# A minibinder for pantoate–beta-alanine ligase: the interface, edit by edit

## The covered surface

The binder covers a sheet face on pantoate–beta-alanine ligase (AMP-forming), a bacterial enzyme, together with the loops beside it. This surface is mixed: greasy side chains sit among acidic, basic and polar ones, so a binder needs both hydrophobic packing and well-placed polar groups. Everything below is computed, not measured: a model predicts the complexes, and the changes in binding are scored from those predictions.

Target sequence: MSSRNVYLSPEQRAQSTVLYRALQRAKALVESGERDARKIIAEMQQLIATASEAKIDYIEIVSTKDLQPIERLDGQVLIALAVYFGKARLIDNIILEISGAHVREIAALP

Starting binder, 64 residues: MLSLEEVFEEFLRIAPEMLRDGKRDEETINAFQEAYDYLMENGPDSEEGKRADRLFDIVIKNLQ

Co-folded model of the target and the binder:
Amino acid sequence: MSSRNVYLSPEQRAQSTVLYRALQRAKALVESGERDARKIIAEMQQLIATASEAKIDYIEIVSTKDLQPIERLDGQVLIALAVYFGKARLIDNIILEISGAHVREIAALP
Amino acid sequence: MLSLEEVFEEFLRIAPEMLRDGKRDEETINAFQEAYDYLMENGPDSEEGKRADRLFDIVIKNLQ
């Protein structure tokens, strides 16, 4: 469920899955070995552009240690985005744990 | 009187404690909220305010 109280039209609701899909694209890139945050963000932007009513507020990749932007993904990172559909602002994120070649999605923090 | 920089440093100190260390008692959450509120009232267009606004959403979502 969106963190917003604002109503989505049926068309906007159908397009809102793009947030989930962008996060899954980012996860797949990291699982394939990609570590460049700029490239991952660019791929997310390209996917979101296919949703004609979506307007990106932000896409960020930060380290959970200090919540600072990270250029090369390592350790525990949080990939987050906010997207407007009209006046509705939707947010979503995933957390990945990266240890060398191993990548795991964290479902919940402690 | 604290500067925007000082309050944002406190904001950034608390958030990882909540997210990674599970420190989610009322006092910690209130301190985080107060730092956010100060930044939004006193410098919403500053770099500190803009970063805090984005990060607050992220942190709160992940406390659920």

Two of the binder's three helices face the target. Helix 1 lies along the target's loop from Thr64 to Pro69, with its Leu19 also reaching the target's Leu109. Helix 3 crosses the strands: its Arg54 pairs with the target's Glu60, Asp57 with Arg89, and Ile58 packs on Leu78 and Ala80. Between helices 1 and 2, the binder's Arg24 hydrogen-bonds to the backbone of the target's Pro110. This starting design is the first baseline.

## The 64–69 loop and the strands beside it

Leu12Tyr, Arg20Glu and Arg54Asn: predicted binding deteriorates sharply versus the baseline, which stays in place. In the baseline, Leu12 only grazes the target's Asp66, Leu67 and Gln68, Arg20 lies against Thr64 and Lys65, and Arg54 packs on Tyr58 and Glu60 while pairing with Glu60's charge. The model finds no pose it trusts for the variant, so there are no new contacts to explain the drop or to divide it among the edits.

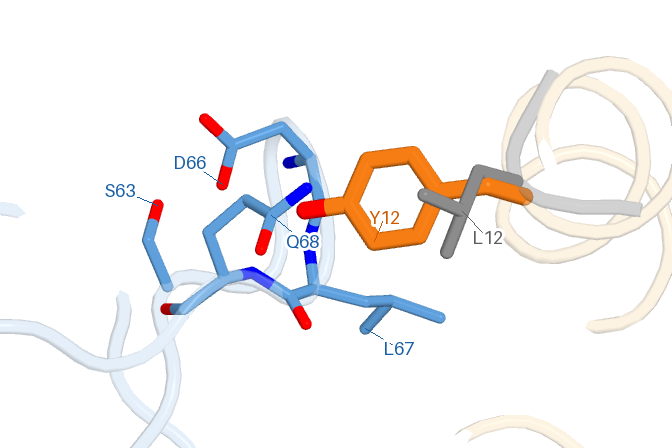
Leu12Tyr laid onto the earlier design's pose, with the old side chain gray, the new one orange and the target's Ser63, Asp66, Leu67 and Gln68 blue. Dashes in these pictures mark polar contacts in a single prediction; the text goes by what most predictions agree on, which may be fewer bonds.

In the variant with Leu12Arg, Arg20Gln and Lys61Leu, predicted target affinity is higher than the baseline's, and these edits are carried forward. Arg12 now packs on the target's Gln68, while Gln20 keeps only a light touch on Lys65. On helix 3, Lys61 packs on Ile91 and Asp92; Leu61 packs on Asp92 and Asn93. Asp57 and Ile58 gain packing on Ile91 and Leu67, though Ala15 loses Leu67 and Arg51 its hydrogen bond to Gln68. Removing Arg20's positive charge from beside Lys65 may help, but the three edits are not separated.

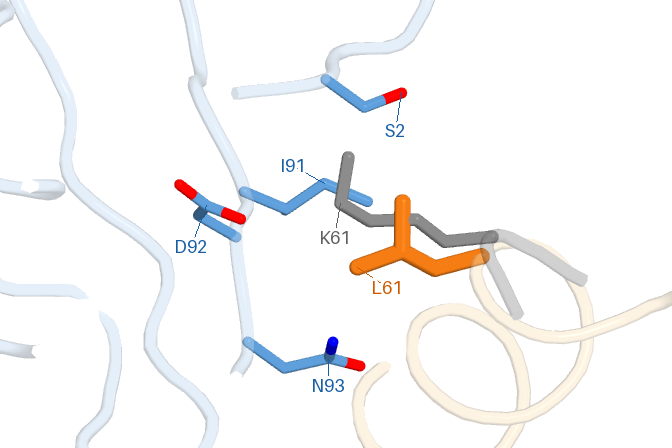
Close-up of Lys61Leu with the target's Ser2, Ile91, Asp92 and Asn93.

Due to Arg54Trp, Ile58Met and Leu61Gln, the interaction is predicted to be badly undermined, and the baseline is kept. Arg54 holds the salt bridge to the target's Glu60, Ile58 fills the greasy patch of Leu67, Leu78 and Ala80, and Leu61 covers Asp92 and Asn93. No reliable pose emerges for their replacements. Tryptophan has no charge to offer Glu60, which is one plausible cost among three.

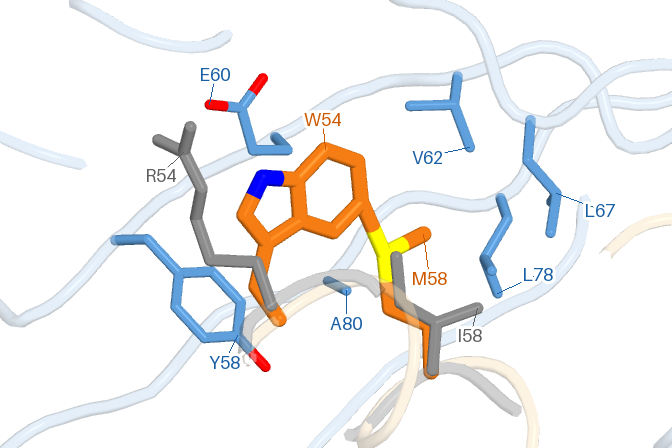
Close-up of Ile58Met and Arg54Trp with the target's Tyr58, Glu60, Val62, Leu67, Leu78 and Ala80.

## Helix 3 over Tyr58, Arg89 and Ile91

After Gln20Tyr, Asp21Thr and Asp57Glu, the binder is predicted to hold on to the target far more loosely than the baseline does, so none of the three is adopted. Gln20 and Asp21, on helix 1, merely brush the target's Lys65 and Pro110. Asp57, on helix 3, does more: it hydrogen-bonds to Tyr58, forms a salt bridge with Arg89 and packs on Ile91. The variant's pose is too uncertain to read. Glutamate keeps the negative charge but is longer, so charge alone may not be enough at this position.

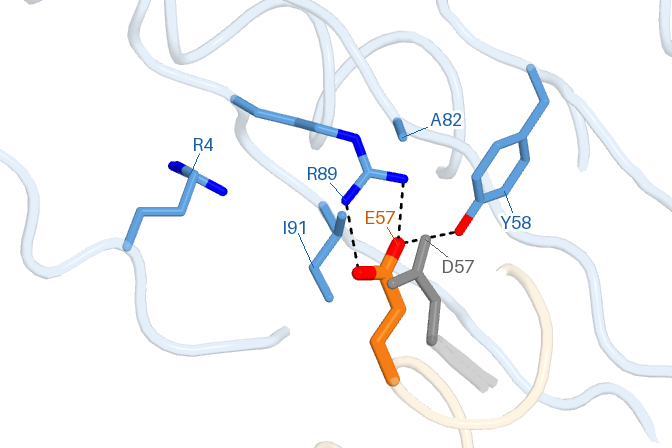
Close-up of Asp57Glu with the target's Arg4, Tyr58, Ala82, Arg89 and Ile91.

With Asp21Ile, Tyr36Glu and Asp57Trp, the association of this binder with the target is predicted to deteriorate greatly, and the baseline does not change. Tyr36 sits on helix 2 and has no steady contact with the target, and Asp21 has only its faint touch on Pro110. Asp57 is the one residue of the three with a substantial role. The prediction yields no dependable pose, but neutral tryptophan cannot replace the charge pairing with Arg89, a likely part of the loss.

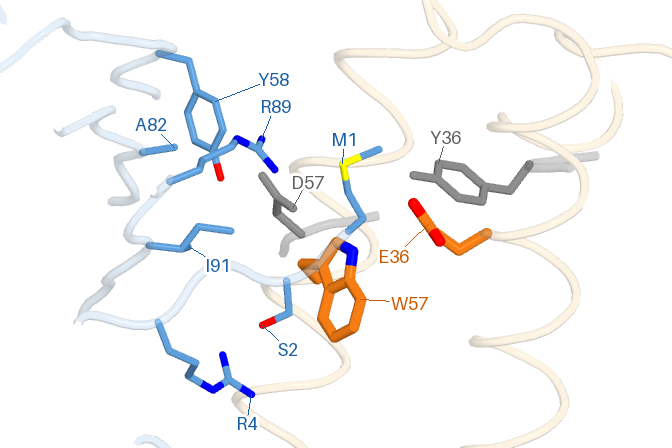
Close-up of Asp57Trp and Tyr36Glu with the target's Met1, Ser2, Arg4, Tyr58, Ala82, Arg89 and Ile91.

Gln20Lys, Arg54Leu and Leu61His: predicted binding holds about steady versus the baseline, which is retained. Lys20 shifts its light touch from Lys65 to Pro110. Leu54 still packs on the target's Tyr58 and Glu60 but cannot form the salt bridge. His61 packs on Ile91 and Asp92 and hydrogen-bonds to Asp92. Elsewhere, Arg12 loses Gln68 and Ile58 loses Leu67, while Arg51 gains a salt bridge with Glu60, a hydrogen bond to Leu67's backbone and packing on Pro69. Arg51's positive charge probably compensates for the one removed at position 54.

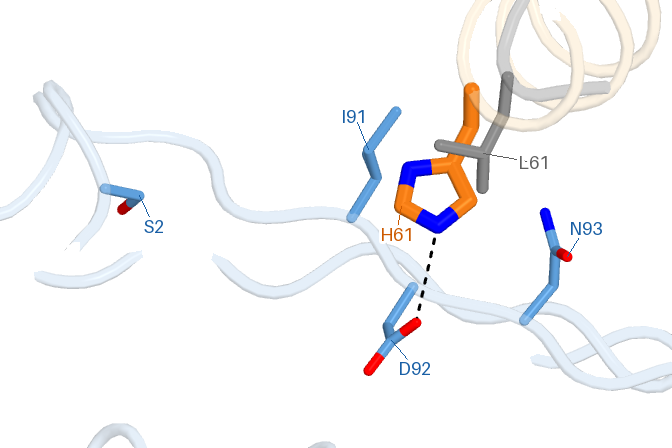
Close-up of Leu61His with the target's Ser2, Ile91, Asp92 and Asn93.

In the variant with the single edit Asp53Gln, predicted target affinity is higher than the baseline's, and the edit joins the baseline. Asp53 lies on helix 3 without a steady contact. Gln53 packs on the target's Arg89, beside the salt bridge that Asp57 already makes there. The longer side chain probably earns its place through this added packing. Because nothing else changes in the sequence, the predicted gain belongs to this edit.

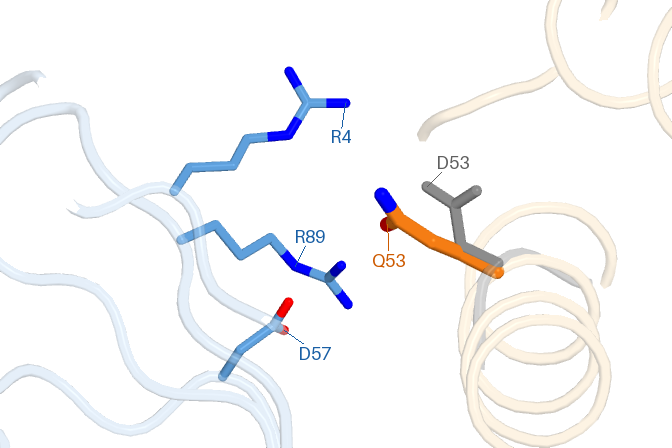
Close-up of Asp53Gln with the target's Arg4, Asp57 and Arg89.

Due to Leu19Phe, Arg54Ile and Asp57Pro, the interaction is predicted to be severely undermined, and the baseline stands. Leu19 packs on the target's Leu67 and Leu109 from helix 1; Arg54 and Asp57 supply the charges that meet Glu60 and Arg89. With the variant's pose unresolved, the shares of the three edits cannot be told apart. Isoleucine and proline are both uncharged, so neither salt bridge could survive at these positions, which may account for some of the drop.

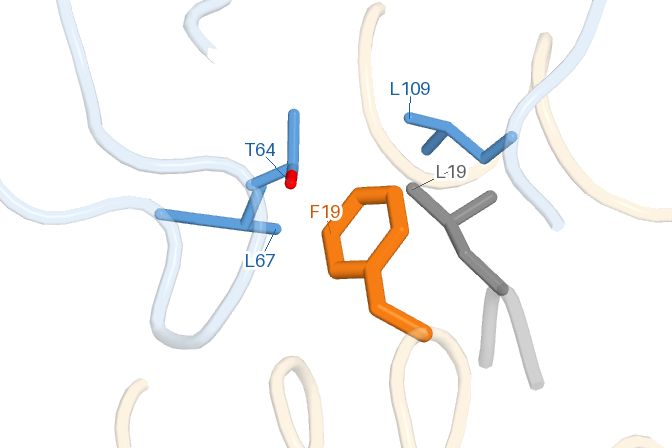
Leu19Phe laid onto the earlier design's pose, with the target's Thr64, Leu67 and Leu109.

## The loop around Asp66 and Leu67

After Leu19Glu, Leu55Ile and Asn62His, the binder is predicted to hold on to the target much more loosely than the baseline does, and the previous sequence is kept. Leu19 and Leu55 approach the target's Leu67 from helices 1 and 3, and Asn62 hydrogen-bonds to Asn93. The model does not settle on a pose for the replacements. Glutamate puts a charge where leucine met the greasy Leu67 and Leu109, a poor match that may contribute.

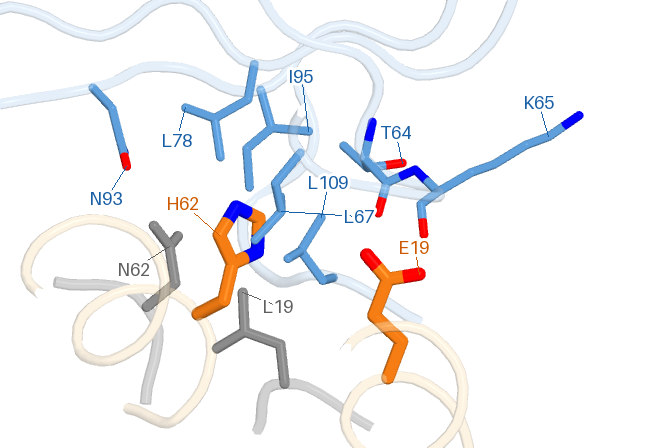
Asn62His and Leu19Glu laid onto the earlier design's pose, with the target's Thr64, Lys65, Leu67, Leu78, Asn93, Ile95 and Leu109.

With Pro16Val, Glu27Ala and Ala35Leu, the association of this binder with the target is predicted to improve greatly, and the variant becomes the baseline. Val16 packs on the target's Asp66 and Leu67 just as Pro16 does, and positions 27 and 35, on helix 2, touch nothing on the target before or after. The new contacts come from unedited residues: Arg12 hydrogen-bonds to Asp66's backbone, Gln20 packs on Thr64, and Arg24 hydrogen-bonds to Pro110's backbone. Ile58 gives up Leu67. Proline fits poorly inside a helix, so its removal may steady helix 1, but the edits are not tested singly.

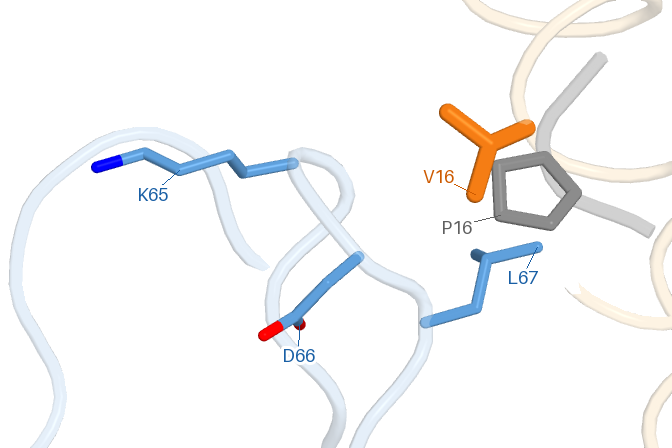
Close-up of Pro16Val with the target's Lys65, Asp66 and Leu67.

Asp57Pro, now on its own: predicted binding deteriorates sharply versus the baseline, which remains as it was. Asp57 hydrogen-bonds to the target's Tyr58, pairs with Arg89 and packs on Tyr58 and Ile91; Pro57 keeps only the Ile91 packing. Arg54's backbone gains a hydrogen bond to Tyr58 and Ile58 packs on Asn93, but Leu61 loses Asp92 and Asn93. The lost charge pairing is a likely cause, and here the whole predicted drop follows from one edit.

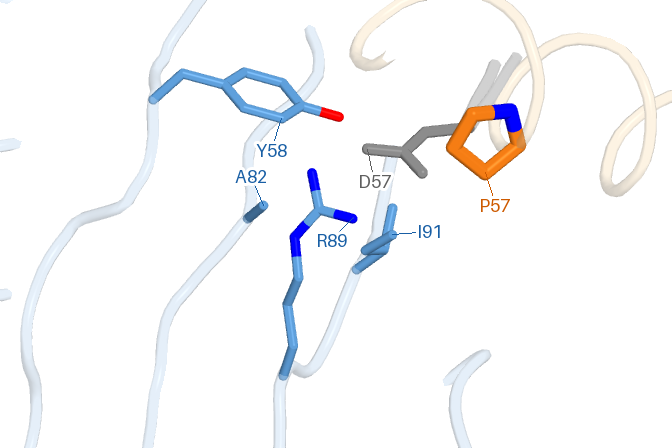
Close-up of Asp57Pro with the target's Tyr58, Ala82, Arg89 and Ile91.

In the variant with only Arg12Leu, predicted target affinity is lower than the baseline's, a plain loss rather than a large one, and Arg12 stays. Arg12 hydrogen-bonds to the backbone of the target's Asp66 and packs on Gln68. Leu12 only skims Asp66, Leu67 and Gln68, although Gln20 gains packing on Lys65. Leucine's side chain cannot hydrogen-bond, which probably explains much of the difference.

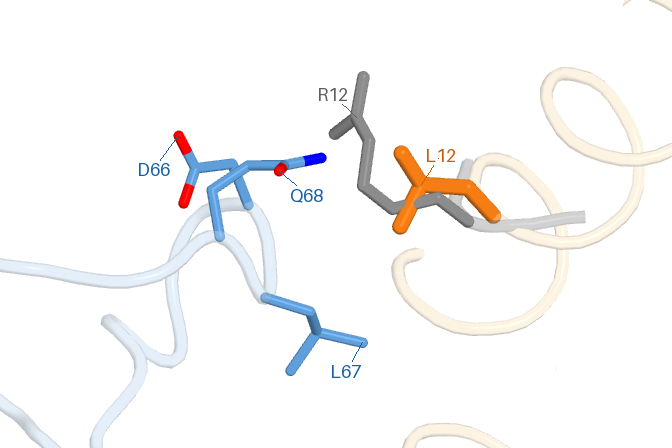
Close-up of Arg12Leu with the target's Asp66, Leu67 and Gln68.

Due to Val16Lys, Leu55Asp and Asp57Val, the interaction is predicted to be heavily undermined, and the baseline persists. Val16 and Leu55 both pack on the target's Leu67, while Asp57 serves Tyr58, Arg89 and Ile91. The variant has no trustworthy pose. The edits place charges against a greasy leucine and remove the one that faces Arg89, a reversal of polarity that plausibly hurts, though the individual shares are unknown.

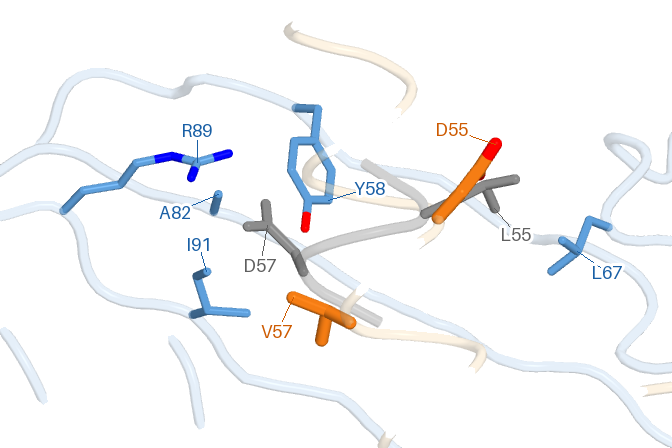
Close-up of Asp57Val and Leu55Asp with the target's Tyr58, Leu67, Ala82, Arg89 and Ile91.

## Both helices together

After Arg12Leu, Arg54Ala and Asn62Tyr, the binder is predicted to hold on to the target far more loosely than the baseline does, so all three are dropped. Leu12 packs on the target's Leu67 but loses the hydrogen bond to Asp66's backbone. Ala54 keeps Tyr58 and gives up Glu60. Tyr62 still hydrogen-bonds to Asn93 and packs on Asn93 and Ile95, but leaves Leu109. Arg51 gains contacts with Leu67's backbone and Pro69, while Leu61 loses Asp92 and Asn93. Arg12Leu alone costs less, so the loss of Arg54's charge may add to the damage.

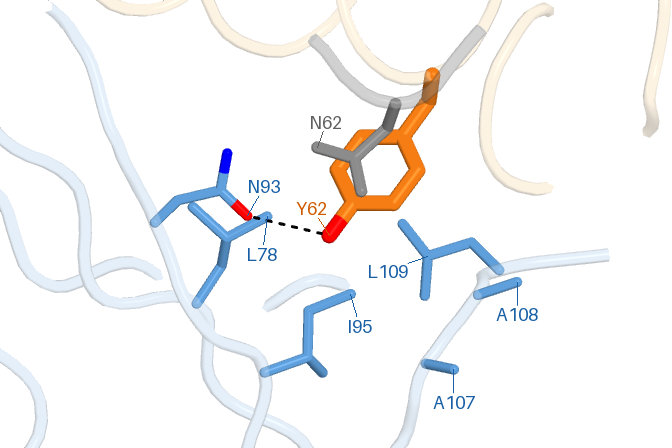
Close-up of Asn62Tyr with the target's Leu78, Asn93, Ile95, Ala107, Ala108 and Leu109.

With Arg12Gln, Arg54Asn and Leu61Lys, the association of this binder with the target is predicted to deteriorate greatly, and the baseline holds its place. Gln12 keeps the hydrogen bond to Asp66's backbone and adds one to Gln68. Asn54 still packs on Tyr58 and Glu60, with a hydrogen bond replacing the salt bridge. Lys61 pairs with Asp92 but loses its packing on Ile91 and Asn93. Most contacts have a substitute, so they do not fully explain so large a drop.

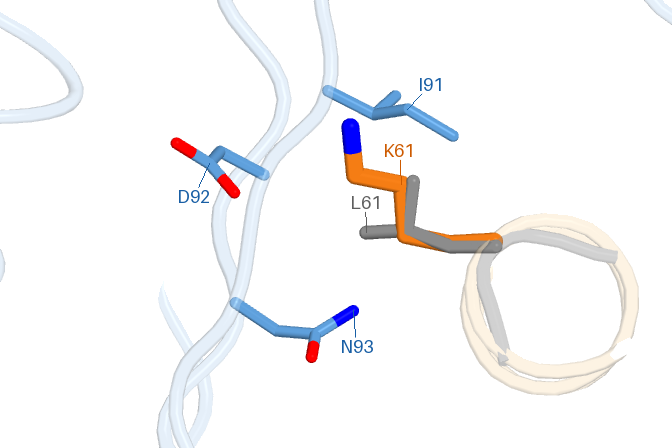
Close-up of Leu61Lys with the target's Ile91, Asp92 and Asn93.

Ala15Tyr, Gln20Tyr and Leu55Val: predicted binding deteriorates sharply versus the baseline, which is left alone. Ala15 barely meets the target's Leu67, whereas Tyr15 packs on Asp66 and Leu67 and hydrogen-bonds to Asp66's backbone. Tyr20 keeps a hydrogen bond to Thr64's backbone and packs on Pro110, and Val55 still packs on Leu67. However, Arg12 loses its bond to Asp66's backbone and Val16 loses both its contacts. The bulky Tyr15 may be crowding out these neighbors.

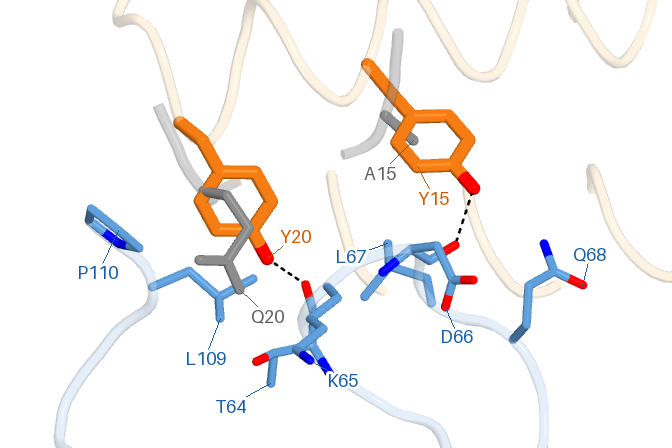
Close-up of Gln20Tyr and Ala15Tyr with the target's Thr64, Lys65, Asp66, Leu67, Gln68, Leu109 and Pro110.

In the variant with Arg12Gly, Leu19Val and Arg51Gln, predicted target affinity is much lower than the baseline's, and the edits are not kept. Gly12 and Gln51 have no steady contact, so Arg12's links to Asp66 and Gln68 and Arg51's hydrogen bond to Gln68 all vanish. Val19 still packs on Leu67 and Leu109. Gln20 trades Thr64 for Lys65, and Asn62 loses its hydrogen bond to Asn93. Glycine has no side chain to reach the loop, a probable part of the cost.

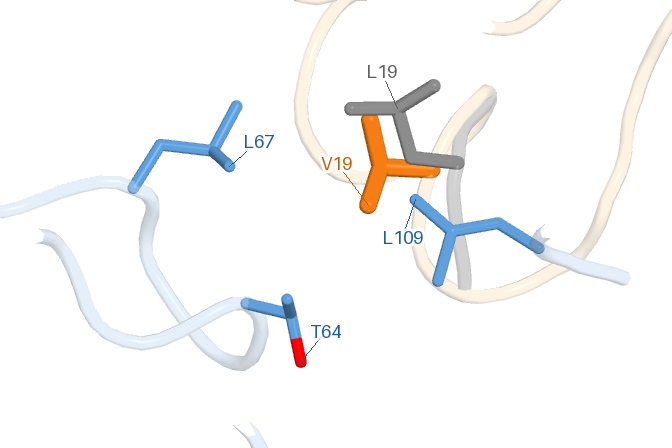
Close-up of Leu19Val with the target's Thr64, Leu67 and Leu109.

## The final design

The best design overall is the variant that brings in Pro16Val, Glu27Ala and Ala35Leu on top of Leu12Arg, Arg20Gln, Asp53Gln and Lys61Leu. Its predicted binding is far stronger than the starting design's, and its modelled interface is confident.

Final sequence: MLSLEEVFEEFRRIAVEMLQDGKRDEATINAFQELYDYLMENGPDSEEGKRAQRLFDIVILNLQ

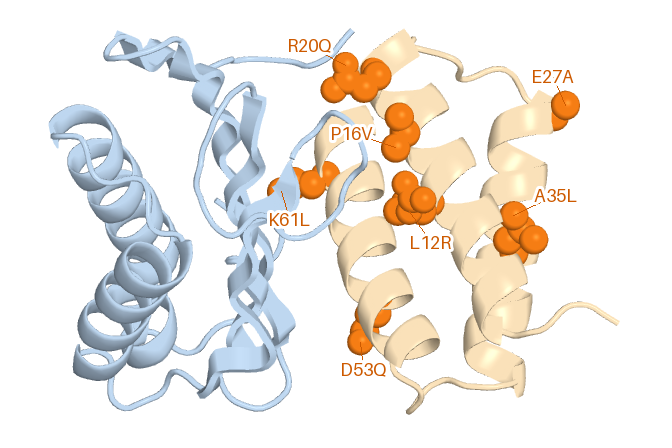
The whole final complex, with the target pale blue, the binder pale orange and the side chains that differ from the start shown as orange spheres.

## What this target wants from a binder

The clearest lessons come from single edits. The predictions favor aspartate at position 57, facing the target's Tyr58 and Arg89: proline alone is very costly there, and glutamate, tryptophan and valine appear only in variants that fare far worse. They favor arginine over leucine at position 12, where it reaches Asp66's backbone and Gln68, and glutamine over aspartate at 53, where it packs on Arg89.

Other positions carry more doubt because their edits came in groups. Leucines at 19 and 55 suit the greasy Leu67, with Leu19 also meeting Leu109; every variant that changes either does far worse, even where the packing survives. Valine at 16 and isoleucine at 58 fit their greasy surroundings. Leucine at 61 is favored, though histidine appears in a variant that holds steady. Arginine at 54 matches Glu60, yet leucine is tolerated once, when Arg51 takes over the salt bridge. Glutamine at 20 and asparagine at 62 supply polar contacts to Thr64 and Asn93.

What the predictions advise against is proline at 57 and, less certainly, charges against Leu67, bulky aromatics on helix 1, and the loss of the positive charge near Glu60 with nothing to replace it.